A methionine on a helix of tRNA(adenine(34)) deaminase, a tRNA-editing enzyme from flowering plants, lies at the heart of the site explored here with a 69-residue minibinder. All structures and binding outcomes come from computer models, not from measurements.

Target sequence: MTSQETHIFMELAIQQAKLAMGALEVPVGCVIVEDGKVIASGRNRTTETRNATRHAEMEAIDVLLEQWQKNGLSMTEVAKKFSNCSLYVTCEPCIMCASALSNLGIKEVFYGCSNDKFGGCGSILSLHLSDAVSPNKGFKCAGGIMAEEAVLLLRTFYEQGNPNAPKPHRPLAHQTTT

Starting binder: QSLSEKLSELFRKKLEKGLSPDEAFEEVVKFAKENGDLTFEIFSLNDENFKKAFIKELYDYYIEYYDYQ

Each variant alters the binder and is compared with the parent sequence, the best design up to that point.

## Variant 1

Problem: What does S4P/E5A do at the start of helix 1?

Solution: It brings a large predicted gain and becomes the parent sequence. Pro4 gives up serine's hydrogen bond to target Arg54 but keeps the backbone bond to Asn51, and rests against target Thr49, Asn51 and Arg54. Position 5 stays peripheral. Proline may suit this first helical turn, though the pair leaves the credit unassigned.

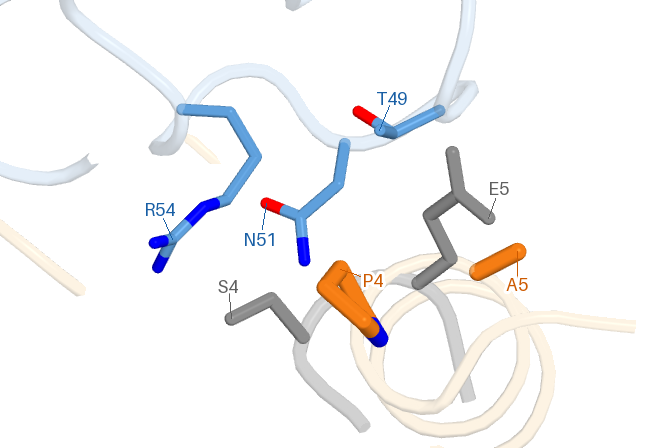
S4P/E5A near target Thr49, Asn51 and Arg54, with the old binder overlaid on the new pose, old side chains gray, new ones orange and target residues blue. The close-ups each come from a single predicted structure, whose polar contacts are dashed; some don't hold up in repeat predictions, and the text doesn't count them.

## Variant 2

Problem: How does G36H fare in the loop before helix 3?

Solution: The modelled interaction gets much weaker, and no reliable pose emerges. Gly36 only grazed target Gln69, so contacts explain little. The loop may need a backbone shape that glycine adopts most easily.

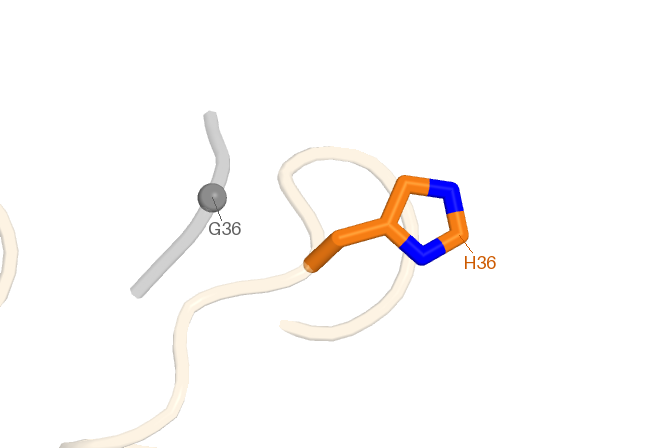
G36H, with no target residue near enough to show.

## Variant 3

Problem: What follows from F43K/D47T, in helix 3 and the next loop?

Solution: A large predicted loss follows, with the binder's placement uncertain. Phe43 lay against target Met58, Ala100 and Leu104, while Asp47 hydrogen-bonded to target Asn103. A charge on that nonpolar patch is probably costly, but either change could be responsible.

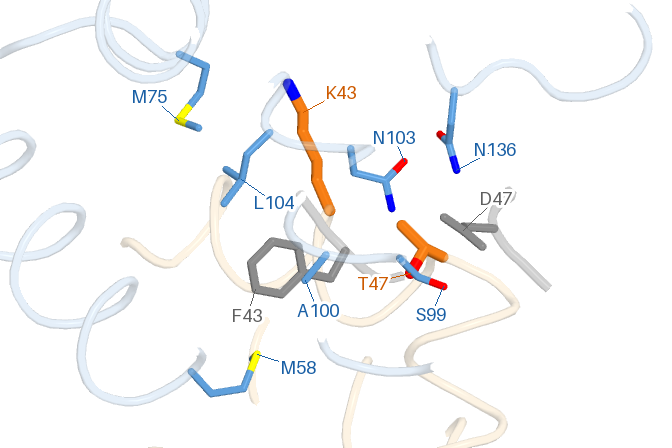
F43K/D47T overlaid on the parent's pose, near target Met58, Ala100, Asn103 and Leu104.

## Variant 4

Problem: What is the effect of D47Y alone?

Solution: The predicted loss is large, and the model cannot settle on a pose. Tyrosine may be too bulky to reproduce the short polar link from Asp47 to target Asn103.

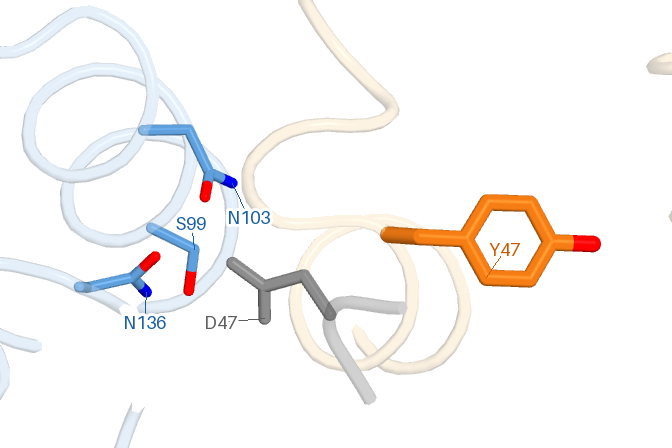
D47Y overlaid on the parent's pose, near target Ser99, Asn103 and Asn136.

## Variant 5

Problem: How does P4N/E57D, in helices 1 and 4, compare?

Solution: The modelled interaction weakens sharply, leaving no trustworthy pose. Asparagine replaces the ring that met target Thr49, Asn51 and Arg54, and aspartate shortens the side chain that reached target Ala52. Their effects cannot be separated.

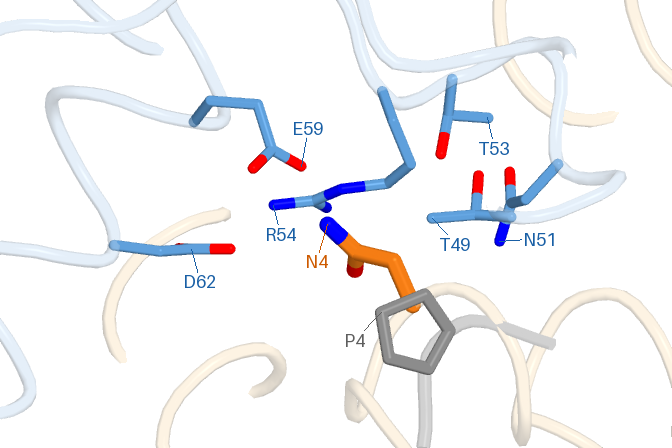
P4N overlaid on the parent's pose, near target Thr49, Asn51 and Arg54.

## Variant 6

Problem: What happens with A53F in helix 4?

Solution: The result is a large predicted loss. Ala53 fitted against target Ile95 and Met96, whereas Phe53 meets Ala52 and Met96 in a shifted pose. Binder Asp47 gains a hydrogen bond to target Ser99, but binder Phe50 leaves target Ser99 and Ala100, and binder Phe54 leaves target Met96. The ring seems to pry its neighbors away.

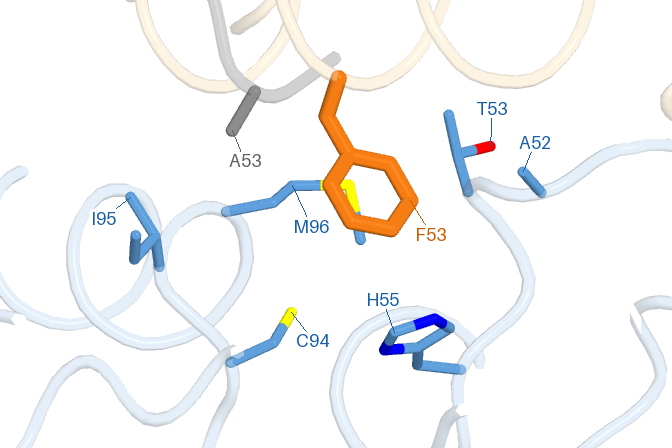
A53F near target Ala52, Ile95 and Met96.

## Variant 7

Problem: What does F43V/D47N do around the end of helix 3?

Solution: The modelled interaction gets stronger, and both changes carry forward. Val43 keeps target Ala100 and Leu104 but loses Met58. Asn47 stays against target Asn103 and now hydrogen-bonds to the Ser99 backbone, plausibly because an amide can donate where aspartate cannot. Binder Leu38 and Thr39 also pick up target Met75 and Asp62, respectively. Neither change is isolated.

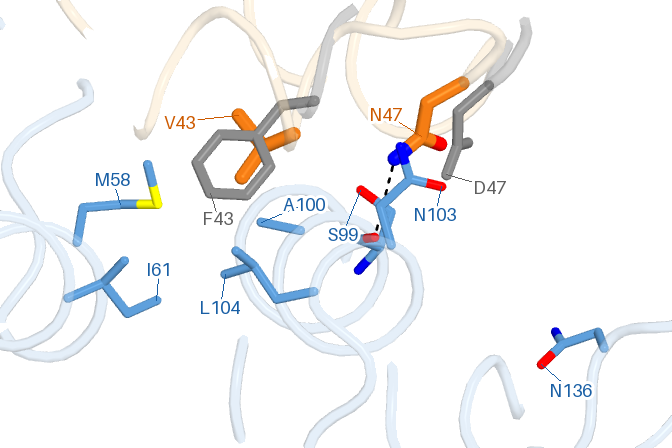
F43V/D47N near target Ser99, Ala100, Asn103 and Leu104.

## Variant 8

Problem: How does E41W fare in helix 3?

Solution: It causes a large predicted loss. Glu41 only brushed target Met75, and tryptophan finds no lasting partner. Elsewhere, a backbone hydrogen bond between binder Phe50 and target Ser99 disappears, but so does a like-charge approach, so the contacts do not fully explain the drop.

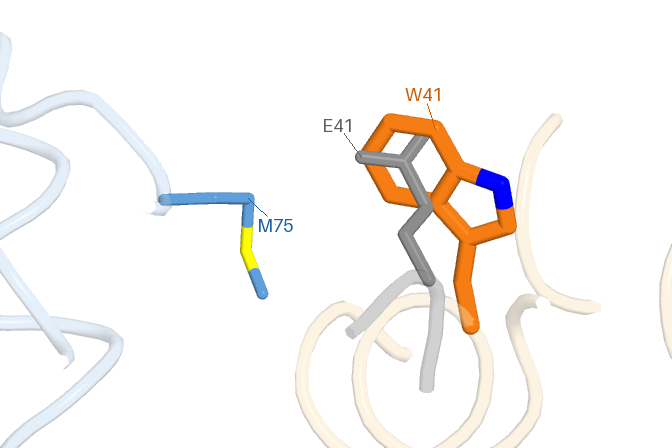
E41W near target Met75.

## Variant 9

Problem: What comes of A5E, which restores the original residue?

Solution: There is a predicted gain, and this becomes the parent sequence. Alanine hardly reached target Thr49; Glu5 lies against it and forms a salt bridge with target Arg50. Binder Lys56 and Glu57 also gain contact with target Phe118. In hindsight, proline probably drove the gain in variant 1.

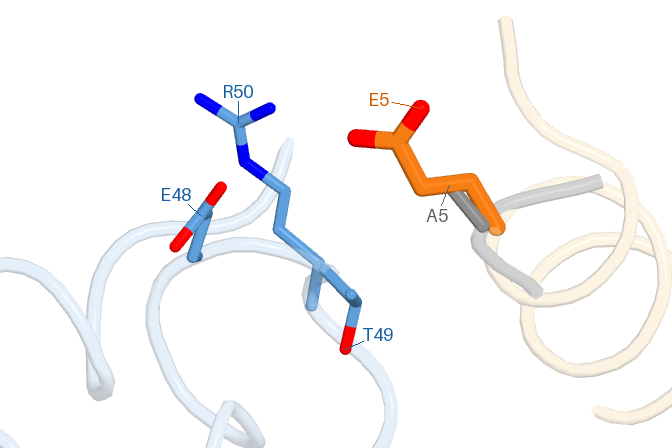
A5E near target Glu48, Thr49 and Arg50.

## Variant 10

Problem: What does E64S do late in helix 4?

Solution: The modelled interaction is essentially unchanged, so the parent sequence stays. Glu64 only skimmed target Arg170, and serine makes no persistent contact. There was apparently little to lose.

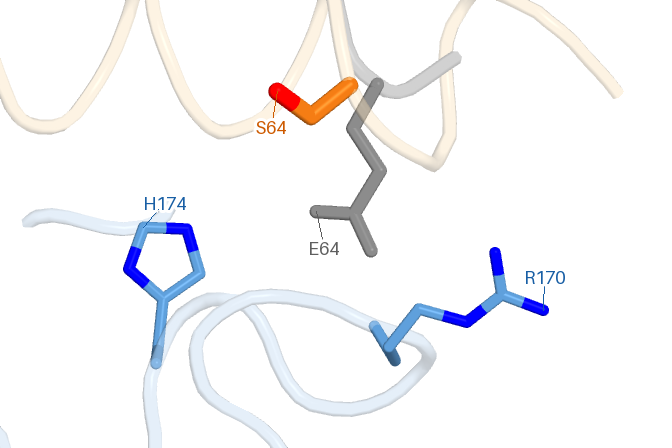
E64S near target Arg170 and His174.

## Variant 11

Problem: How does the loop respond to N47G?

Solution: The modelled interaction becomes far weaker. Glycine loses the hydrogen bond to the target's Ser99 backbone and scarcely reaches Asn103, and binder Ile42 loses its backbone bond to that same asparagine. Together with D47Y, this suggests that a compact polar side chain belongs here.

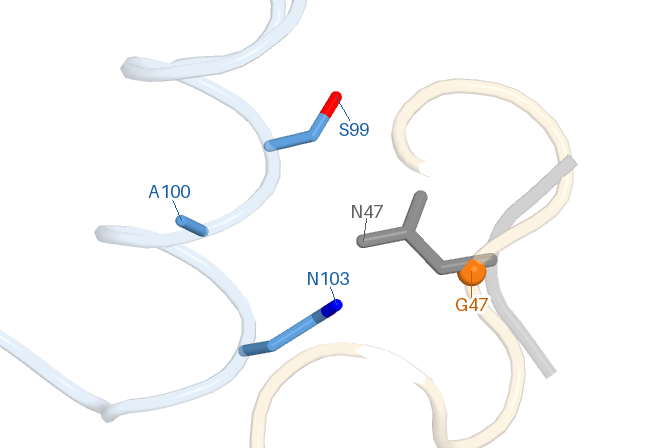
N47G near target Ser99, Ala100 and Asn103.

## Variant 12

Problem: What is the effect of S8Y in helix 1?

Solution: A large loss is predicted. Tyr8 still touches target Asn51 but lacks serine's hydrogen bond to the Arg50 backbone. Its hydroxyl probably sits too far out to substitute.

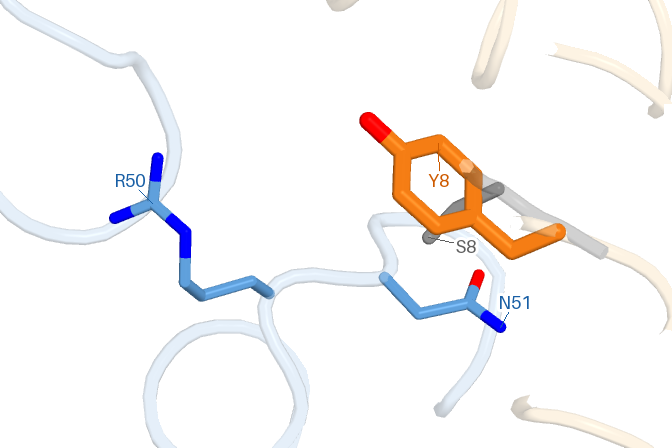
S8Y near target Arg50 and Asn51.

## Variant 13

Problem: And what about S8V?

Solution: The modelled interaction gets weaker, though less than with tyrosine. Valine also keeps target Asn51 and forfeits the bond to the Arg50 backbone, while binder Glu5 slips off target Thr49. Both variants point to the value of a short hydroxyl side chain.

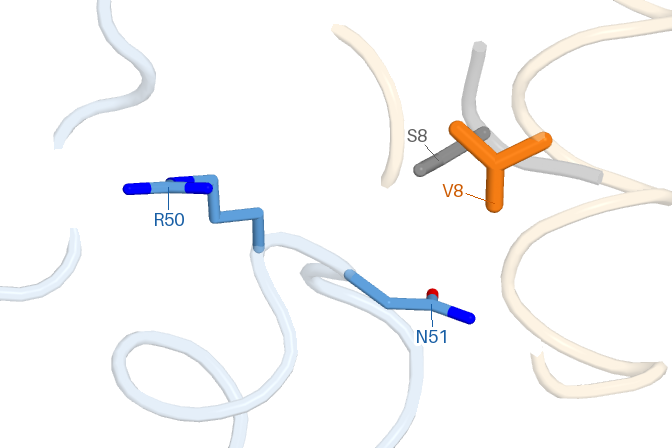
S8V near target Arg50 and Asn51.

## Variant 14

Problem: What happens when P4S/V43F restores two starting residues?

Solution: The predicted loss is large, with no dependable pose. Gone are Pro4, which lay against target Arg54, and Val43, which fitted against target Ala100 and Leu104. This agrees with the earlier gains but does not show which reversal costs more.

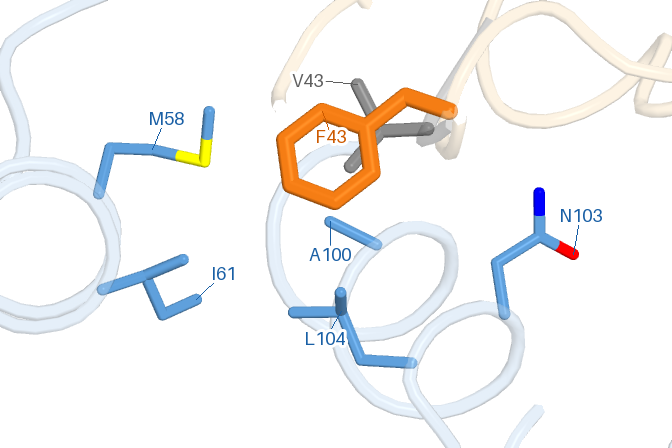
V43F near target Met58, Ala100 and Leu104.

## Variant 15

Problem: How does F50Q/E57I fare in helix 4?

Solution: The modelled interaction is much weaker and the pose unresolved. Phe50 covered target Met96 and Ala100, a nonpolar surface that glutamine probably suits poorly. Replacing Glu57, which touched target Ala52 and Phe118, may also contribute.

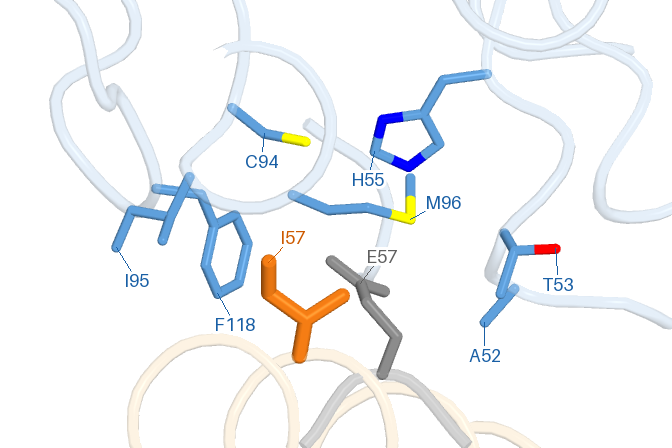
E57I near target Ala52, Met96 and Phe118.

## Variant 16

Problem: What does P4L/F50M do in helices 1 and 4?

Solution: It gives a large predicted loss, and the binder cannot be placed with confidence. Both replacements are nonpolar but more flexible than the rings that met target Arg54 and Met96. Shape may matter at either position.

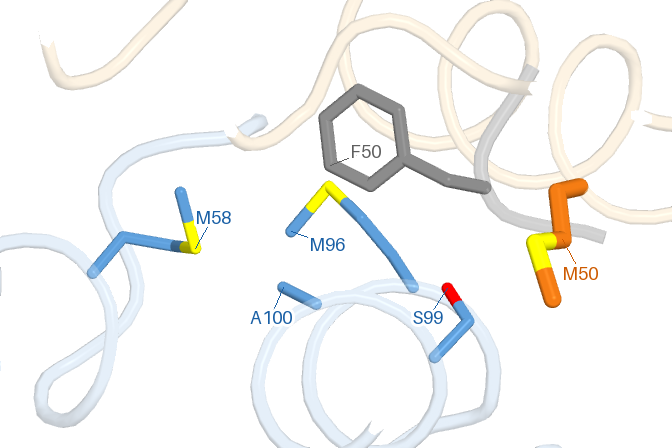
F50M overlaid on the parent's pose, near target Met58, Met96, Ser99 and Ala100.

## Variant 17

Problem: What follows from F40L in helix 3?

Solution: A predicted gain follows, and the change is kept. Neither side chain contacts the target consistently. Binder Phe50 gains target Met58 and binder Tyr65 gains target Pro166, while backbone bonds from binder Ile42 and Leu45 to target Asn103 vanish. The effect is presumably indirect, perhaps through the binder's own packing.

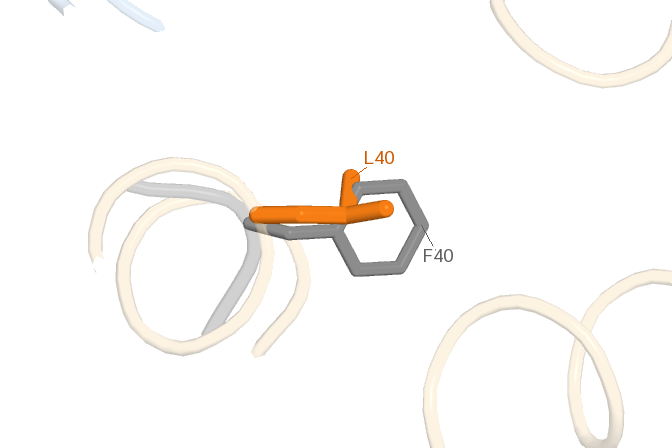
F40L, with no target residue near enough to show.

## What the target wants

Variant 17 is the best design overall. It carries S4P/F40L/F43V/D47N, with a confidently modelled interface and a large predicted gain over the start.

Final binder: QSLPEKLSELFRKKLEKGLSPDEAFEEVVKFAKENGDLTLEIVSLNNENFKKAFIKELYDYYIEYYDYQ

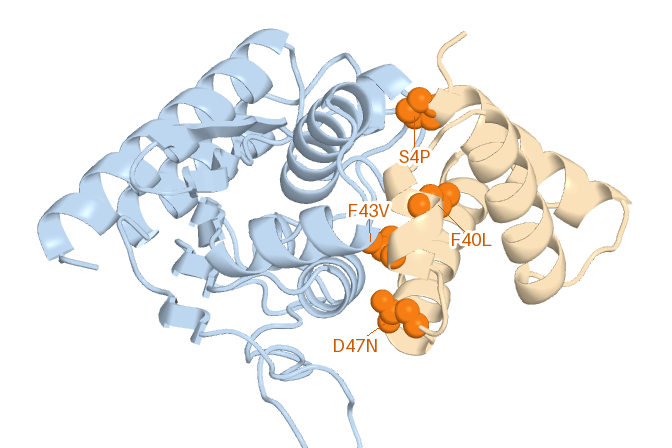
The final complex, with the target pale blue, the binder pale orange and side chains that differ from the start as orange spheres.

The predictions favor a close nonpolar fit around target Met96, made by binder Phe50, Phe54 and a small Ala53. Alongside, binder Val43 covers target Ala100 and Leu104, and Leu38 and Ile42 meet target Met75. Leucine is preferred to phenylalanine at binder position 40, away from the contact surface.

At the target loop around Asn51, they favor binder Pro4 for packing, Glu5 to pair with target Arg50, and Ser8 to bond with that arginine's backbone. Binder position 47 does best with a compact polar residue, here an asparagine bonded to the target's Ser99 backbone.

The models argue against bulky rings at binder positions 8, 36, 41, 47 and 53, and against removing the hydrogen-bonding groups at 8 and 47. Lysine at 43 and replacements at 50 and 57 also look risky, although they were tried only in pairs.